The target is a chitin-binding type-2 domain-containing protein from Endopterygota, the insects that undergo complete metamorphosis.

Target sequence: MLPYRRFCGMKLNVGFLAVFLYLIDKSIQQAIDDYVPGEDYPAFTEVPKGLSFTCNDKIPGYYADPETNCQVWHWCVPGIGGNQQYSFLCGIGTVFNQRTRVCDYFFKVDCPNSPAYYGVNEDLYKDEAGNYISGK

Starting minibinder, 82 residues: MAEEIKKYLSPSQIKTIKKVRPVFMSLMEFGYVEVAKRFFKDQLKNFELQNPKLAELFKKYGMYKLSPEEIEEFFREVLKNQ

Predicted starting complex, target first:
Amino acid sequence: MLPYRRFCGMKLNVGFLAVFLYLIDKSIQQAIDDYVPGEDYPAFTEVPKGLSFTCNDKIPGYYADPETNCQVWHWCVPGIGGNQQYSFLCGIGTVFNQRTRVCDYFFKVDCPNSPAYYGVNEDLYKDEAGNYISGK
Amino acid sequence: MAEEIKKYLSPSQIKTIKKVRPVFMSLMEFGYVEVAKRFFKDQLKNFELQNPKLAELFKKYGMYKLSPEEIEEFFREVLKNQ
């Protein structure tokens, strides 16, 4: 950015700066548009085995699984002998948003903080006025 | 209704519905009727995220307003031959 500076015999000028800024902008746009599967978002094709999540001590509801970077979510339901667990997989490029209870684009979701939002499951049992819903 | 919607469901979405049905049925069995309906509606939102045709069809057929009996029929028809 200086008008003149000795680095490897190179001079900086306005034309060089313009080309340099153009190339930086193209690299930034490509990085924004090109996500790396398995690095930027989870790319499981099935629910992995050996996940540590359990429904123990959890109310029935939705639970994002941070071990899968939230591509897997679990539903806990009442069952004979305790809560039953059903595990689901969001489509590649999406992860489960614990707060909204939908799969959404991975860059919109704060996966590591999902356990702090497990309490939103209580809202399943309340109407919009905040009154508890009786069963039927 | 179900036949038209089924045309736009991916194989992975069909696999998901195979798990959605028993969750819905268990909630109904334990008397959580309103939670079961809300769970179904949440799954509709999940399916339409990347497919505007599904969103169009869900609105067309009033999928967000189905009775529990209509929801069970939908599961039966979509999963037919699966």

The target's site spans strands carrying Tyr62, Trp73, Trp75, Tyr86, Phe88 and Arg101, neighbouring loops, and a helix bearing Leu124 and Tyr125. The binder faces it with helices 2 and 3. Every structure here is computed, and outcomes reflect predictions about the interface rather than measured affinities.

## Variant 1: V23I

Problem: Binder Val23, in helix 2, rests against target Trp75, Tyr86 and Phe88. What does V23I do?

Solution: Predicted binding is about the same, so valine stays. Isoleucine keeps Trp75 and Tyr86 while binder Phe39 picks up Phe88, suggesting that packing is merely redistributed.

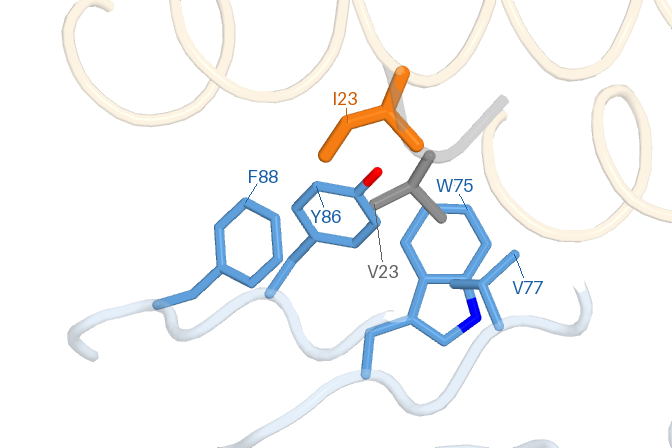
V23I, with the old side chain gray, the new one orange, and target Trp75, Tyr86 and Phe88 blue. These views use one predicted model apiece and draw its polar contacts as dashes; a bond that most other predictions lack is treated as absent in the text.

## Variant 2: K19Y and V23T

Problem: In helix 2, binder Lys19 hydrogen-bonds to target Ser87's backbone and, like Val23, touches target Phe88. How do K19Y and V23T fare?

Solution: The modelled interaction gets much weaker. No reliable bound arrangement emerges, so contacts cannot tell us which replacement matters.

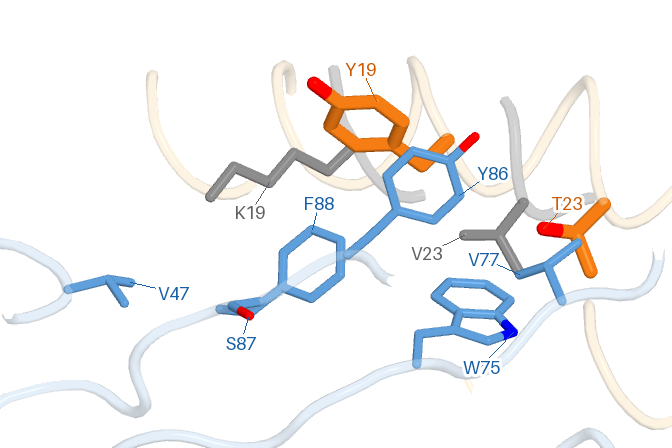
K19Y and V23T beside target Trp75, Ser87 and Phe88.

## Variant 3: R38K

Problem: Binder Arg38, in helix 3, hydrogen-bonds to the backbone of target Asp123, Leu124 and Lys126. Does R38K matter?

Solution: This variant is predicted to bind better and becomes the working design. Lysine keeps those bonds and adds packing against Leu124, perhaps because its slimmer charged tip fits more easily.

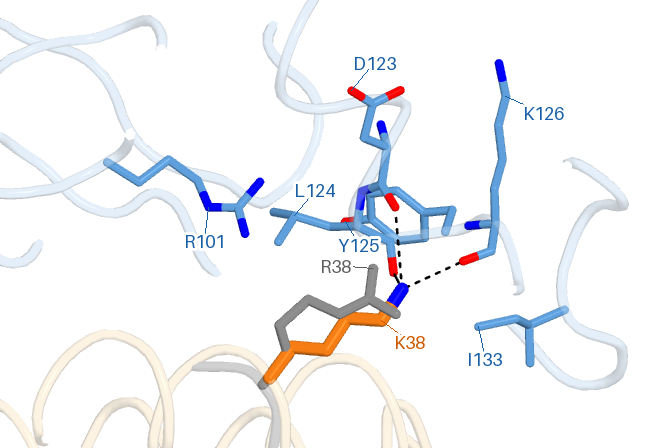
R38K beside target Asp123, Leu124 and Lys126.

## Variant 4: N46K

Problem: Binder Asn46, in helix 3, touches target Val102 and hydrogen-bonds to Cys103's backbone. What follows from N46K?

Solution: The modelled interaction weakens. Lysine loses both contacts and only grazes target Trp73; a short amide probably suits this strand's backbone better.

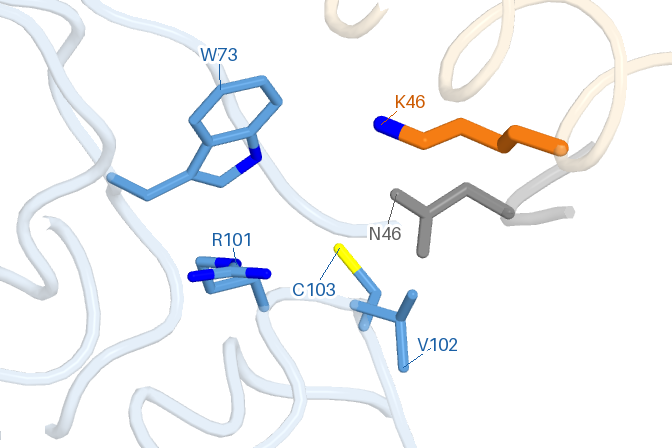
N46K near target Trp73, Val102 and Cys103.

## Variant 5: F30I and N46W

Problem: Binder Phe30, in helix 2, meets target Pro78 and Gly79, while Asn46 bonds to target Cys103. What about F30I with N46W?

Solution: The pair is predicted to bind far worse, with no dependable placement. Losing asparagine's bond may contribute, but neither replacement is isolated.

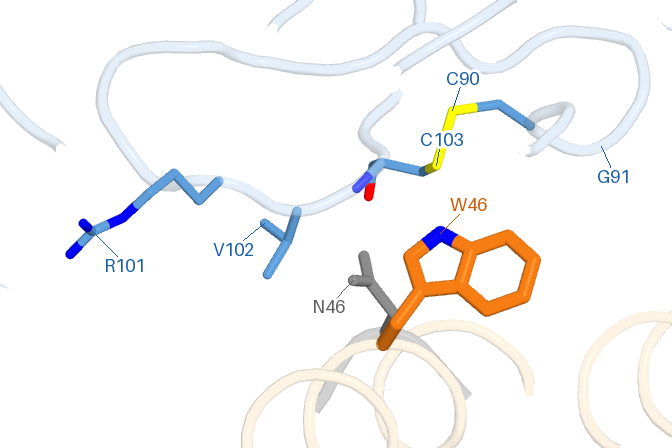
N46W near target Gly91, Val102 and Cys103.

## Variant 6: V23G

Problem: Binder Val23 now contacts target Trp75, Val77, Tyr86 and Phe88. What happens with V23G?

Solution: Predicted binding is worse. Glycine only brushes the first three, suggesting that this hydrophobic patch needs a side chain to fill it.

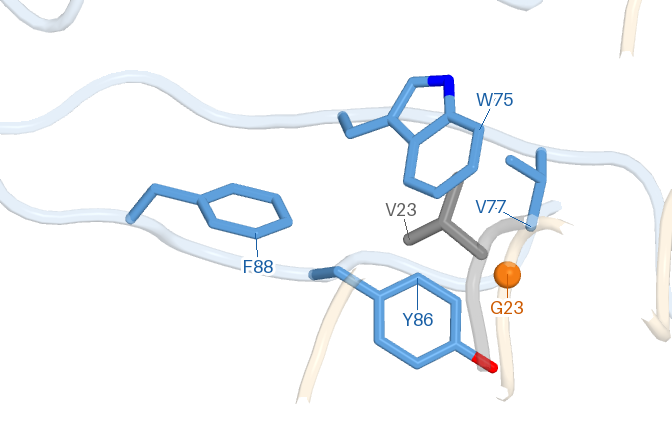
V23G among target Trp75, Val77, Tyr86 and Phe88.

## Variant 7: L27F and E34V

Problem: Binder Leu27 (helix 2) touches target Trp75, and Glu34 (helix 3) touches target Ile133. How do L27F and E34V compare?

Solution: The modelled interaction becomes far weaker. Phenylalanine adds target Pro60, Val77 and Pro78, and valine retains Ile133, but binder Gln43 loses its hydrogen bond to target Tyr62. Crowding is possible, though either replacement could be responsible.

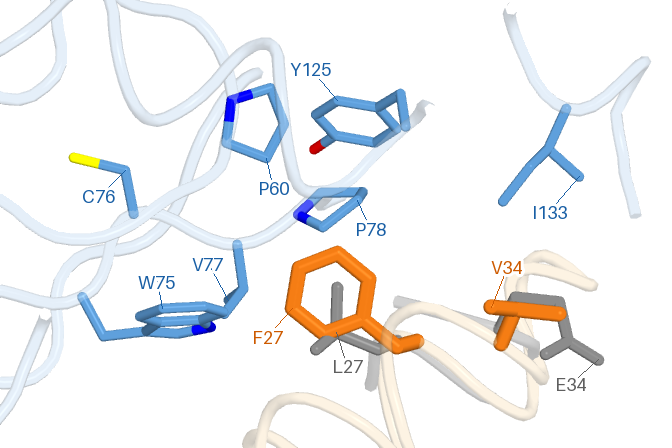
L27F and E34V with target Pro60, Trp75, Pro78 and Ile133.

## Variant 8: K19R and F39R

Problem: Binder Lys19 meets target Ser87 and Phe88; Phe39, in helix 3, lies against target Tyr62 and Trp75. What do K19R and F39R bring?

Solution: Much worse predicted binding, without a trustworthy model of the complex. Burying charge where phenylalanine sat may be costly, though K19R could also contribute.

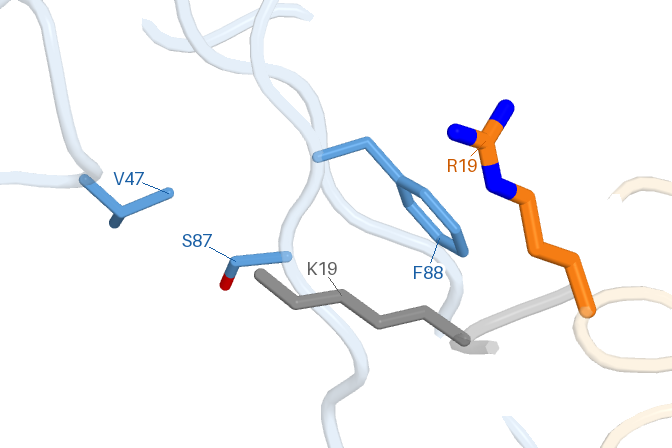
K19R beside target Val47, Ser87 and Phe88.

## Variant 9: S26Q and Q50E

Problem: Binder Ser26 (helix 2) touches target Val77, while Gln50 (helix 3) has no consistent partner. Where do S26Q and Q50E lead?

Solution: The variant is predicted to bind worse. Gln26 hydrogen-bonds to target Gln84, Tyr86 and Pro78's backbone, and Glu50 skims target Gly91. Losses elsewhere, including binder Gln43's bond to target Tyr62, may outweigh these additions.

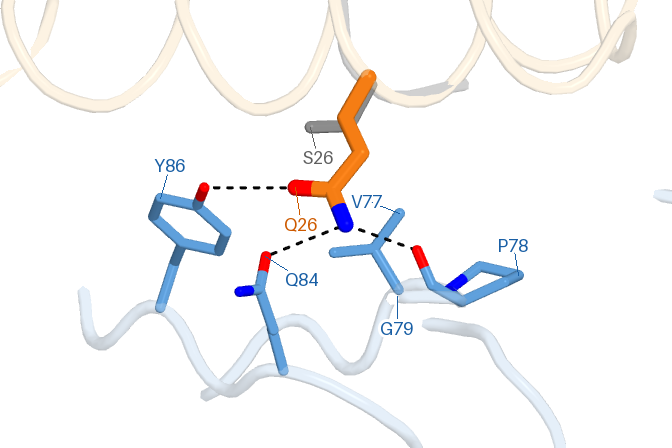
S26Q with target Pro78, Gln84 and Tyr86.

## Variant 10: T16I

Problem: Binder Thr16, in helix 2, leans on target Phe88. Does T16I change anything?

Solution: The modelled interaction holds steady, and threonine stays. Isoleucine makes the same contact, so the hydroxyl seems dispensable.

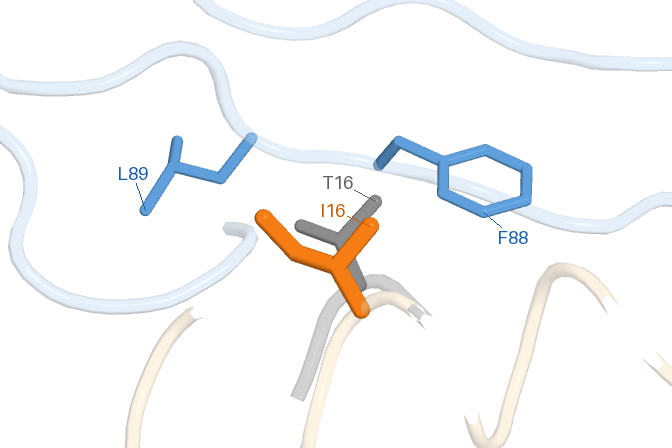
T16I beside target Phe88 and Leu89.

## Variant 11: L27F and D42K

Problem: Binder Leu27 touches target Trp75. Asp42, in helix 3, hydrogen-bonds to target Tyr62 and forms a salt bridge with Arg101. What should we expect from L27F with D42K?

Solution: Predicted binding is far worse, and the binder finds no convincing position. Lysine may repel Arg101, but its effect cannot be separated from phenylalanine's.

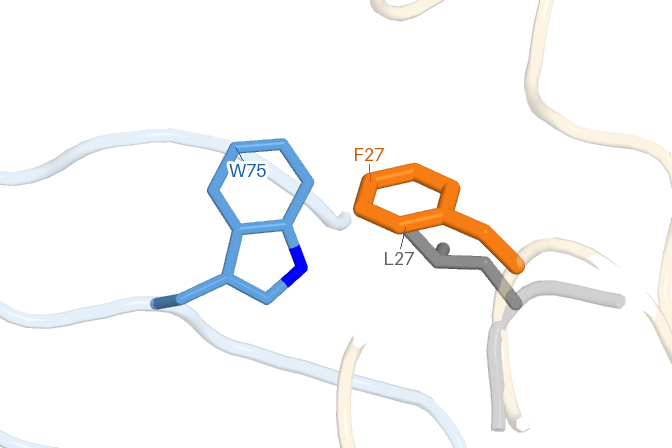
L27F, overlaid on the earlier design's pose, beside target Trp75.

## Variant 12: L49M

Problem: Binder Leu49, in helix 3, contacts target Val102. How does L49M fare?

Solution: Predicted binding is essentially unchanged, so leucine remains. Methionine also reaches Val102, apparently supplying equivalent nonpolar surface.

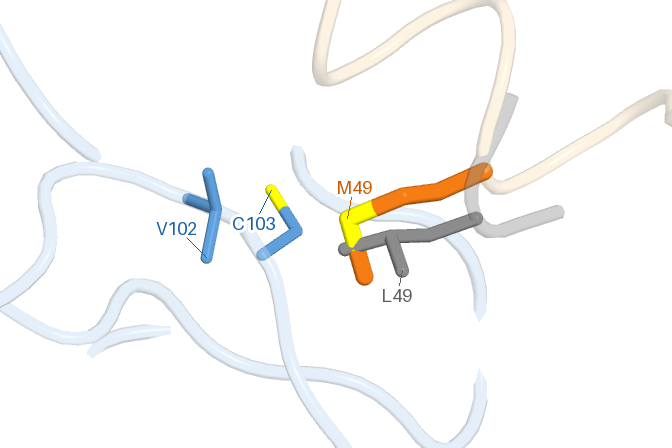
L49M near target Val102 and Cys103.

## Variant 13: E34I and D42Y

Problem: Binder Glu34 touches target Ile133, and Asp42 engages target Tyr62 and Arg101. What comes of E34I with D42Y?

Solution: The modelled interaction weakens sharply. Isoleucine keeps Ile133; tyrosine touches both of aspartate's partners and hydrogen-bonds to Arg101. Losing the salt bridge and Tyr62 bond may matter, although E34I could contribute.

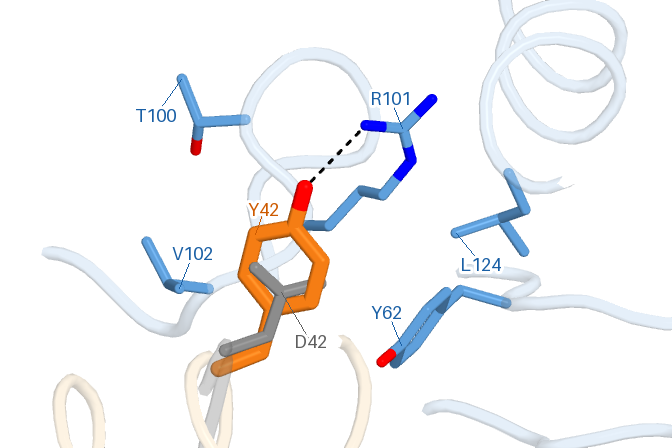
D42Y with target Tyr62, Arg101 and Leu124.

## Variant 14: K19Y and V35W

Problem: Binder Lys19 meets target Ser87 and Phe88, while Val35, in helix 3, nestles against target Trp75, Leu124 and Tyr125. What do K19Y and V35W do?

Solution: Together they are predicted to bind much worse, with no reliable docking. Tryptophan may be too bulky here, but K19Y, shared with variant 2, is also suspect.

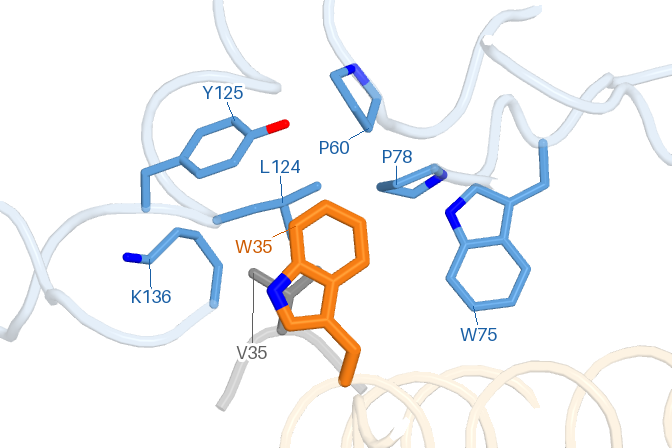
V35W among target Trp75, Leu124 and Tyr125.

## Variant 15: E34D

Problem: Binder Glu34 reaches target Ile133. What is the effect of E34D, which keeps the charge?

Solution: The modelled interaction gets weaker. Aspartate holds no lasting target contact, probably because it is shorter than glutamate and too polar to pack against Ile133.

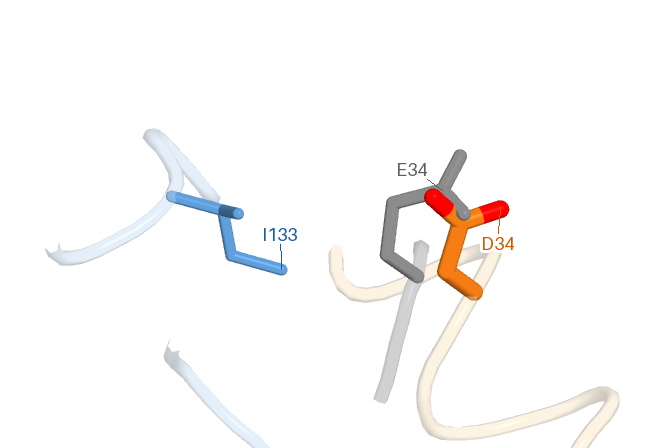
E34D near target Ile133.

## Variant 16: F39L

Problem: Binder Phe39 sits against target Tyr62 and Trp75. How does F39L compare?

Solution: It is predicted to bind worse. Leucine keeps both neighbours, but binder Thr16 loses target Phe88 and binder Gln43 its Tyr62 bond. An aromatic ring may seat the helices better.

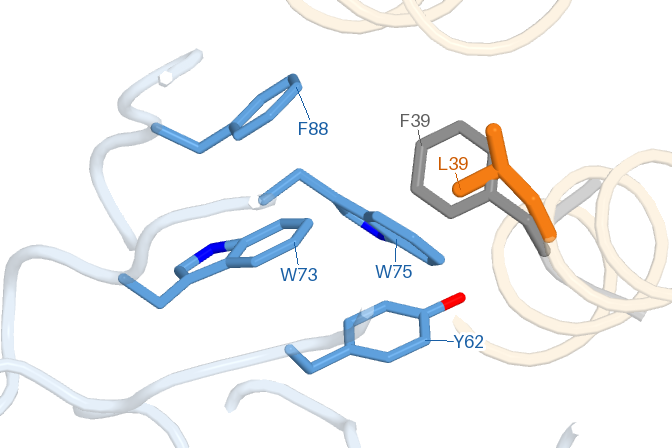
F39L among target Tyr62, Trp73, Trp75 and Phe88.

## Variant 17: D42I

Problem: Binder Asp42 bonds with target Tyr62 and Arg101. What does D42I alone do?

Solution: Predicted binding becomes far worse. Isoleucine touches both but offers neither hydrogen bond nor salt bridge. Consistent with the lysine and tyrosine variants, the carboxylate appears important.

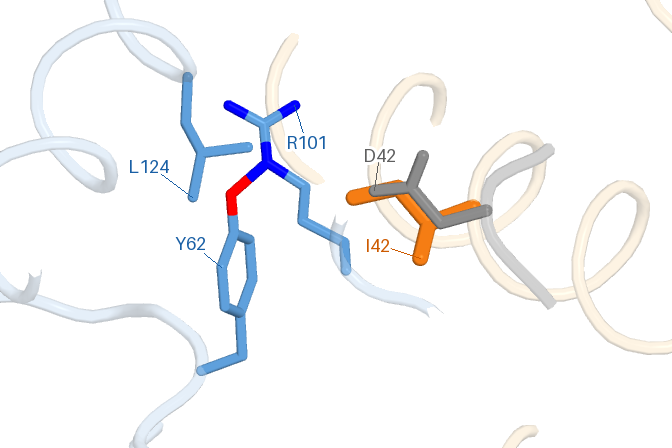
D42I beside target Tyr62 and Arg101.

## Variant 18: P22E and S26E

Problem: In helix 2, binder Pro22 touches target Tyr86, and Ser26 touches target Val77. What happens with P22E and S26E?

Solution: The modelled interaction gets much stronger, and both replacements join the working design. Glu22 lies against Tyr86 while Glu26 hydrogen-bonds to it. That bond may help, as may removing proline from a helix, but neither replacement is tested alone.

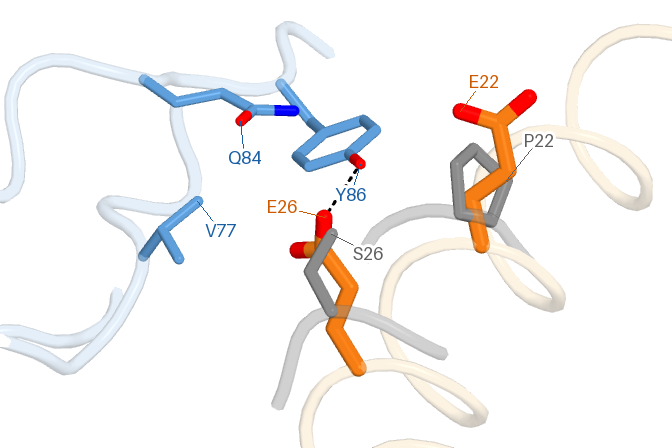
P22E and S26E with target Val77, Gln84 and Tyr86.

## Variant 19: Q50E

Problem: Binder Gln50 now touches target Gly91 and hydrogen-bonds to Thr94. What does Q50E do here?

Solution: Predicted binding stays about level, and glutamine is kept. Glutamate retains Gly91 without the Thr94 bond, suggesting that bond adds little.

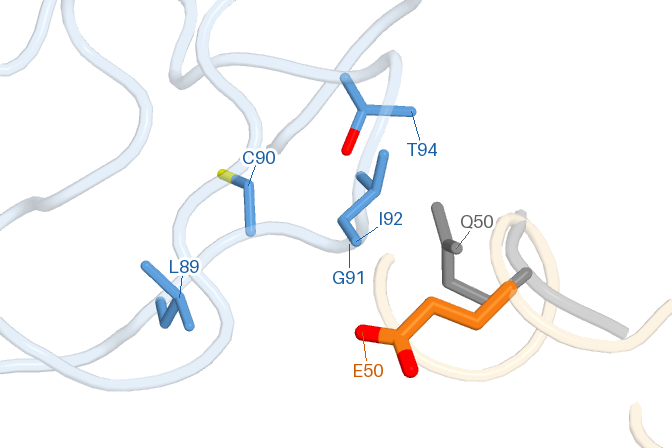
Q50E near target Gly91 and Thr94.

## What the predictions favor

The best design overall is variant 18, carrying P22E, S26E and R38K. It is predicted to bind far better than the start, with a confidently modelled interface.

Final sequence: MAEEIKKYLSPSQIKTIKKVREVFMELMEFGYVEVAKKFFKDQLKNFELQNPKLAELFKKYGMYKLSPEEIEEFFREVLKNQ

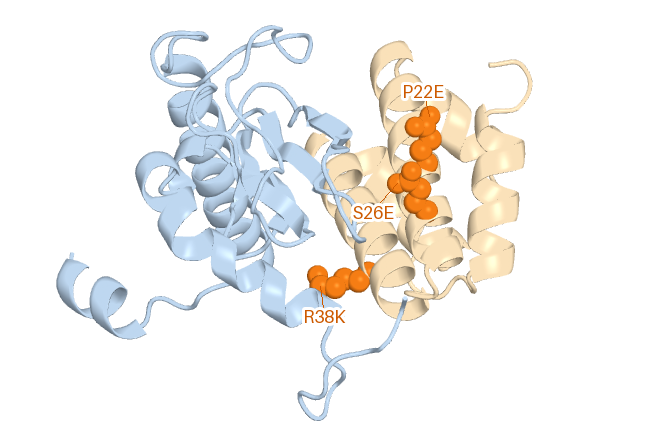
The final complex, with the target pale blue, the binder pale orange, and the P22E, S26E and R38K side chains as orange spheres.

The predictions favor a hydrophobic centre against the target's aromatic strands: valine or isoleucine at binder position 23 and phenylalanine at 39. Binder Leu27 and Val35 flank it, and enlarging them looks risky, though the evidence comes only from paired replacements.

Around that centre, they favor binder Asp42 bonding to target Tyr62, Asn46 bonding to target Cys103's backbone, and glutamates together at 22 and 26 facing target Tyr86. Lysine is preferred to arginine at binder position 38, although in the final model it touches target Leu124 without the earlier backbone bonds and lies near the like-charged Arg101. Glutamate is preferred to aspartate at 34, while positions 16, 49 and 50 tolerate the single replacements tried.

The predictions disfavor emptying binder position 23, removing the ring at 39 or the acid at 42, and placing long or bulky side chains at 46. Extra contacts at one position do not ensure stronger modelled binding, especially when others disappear.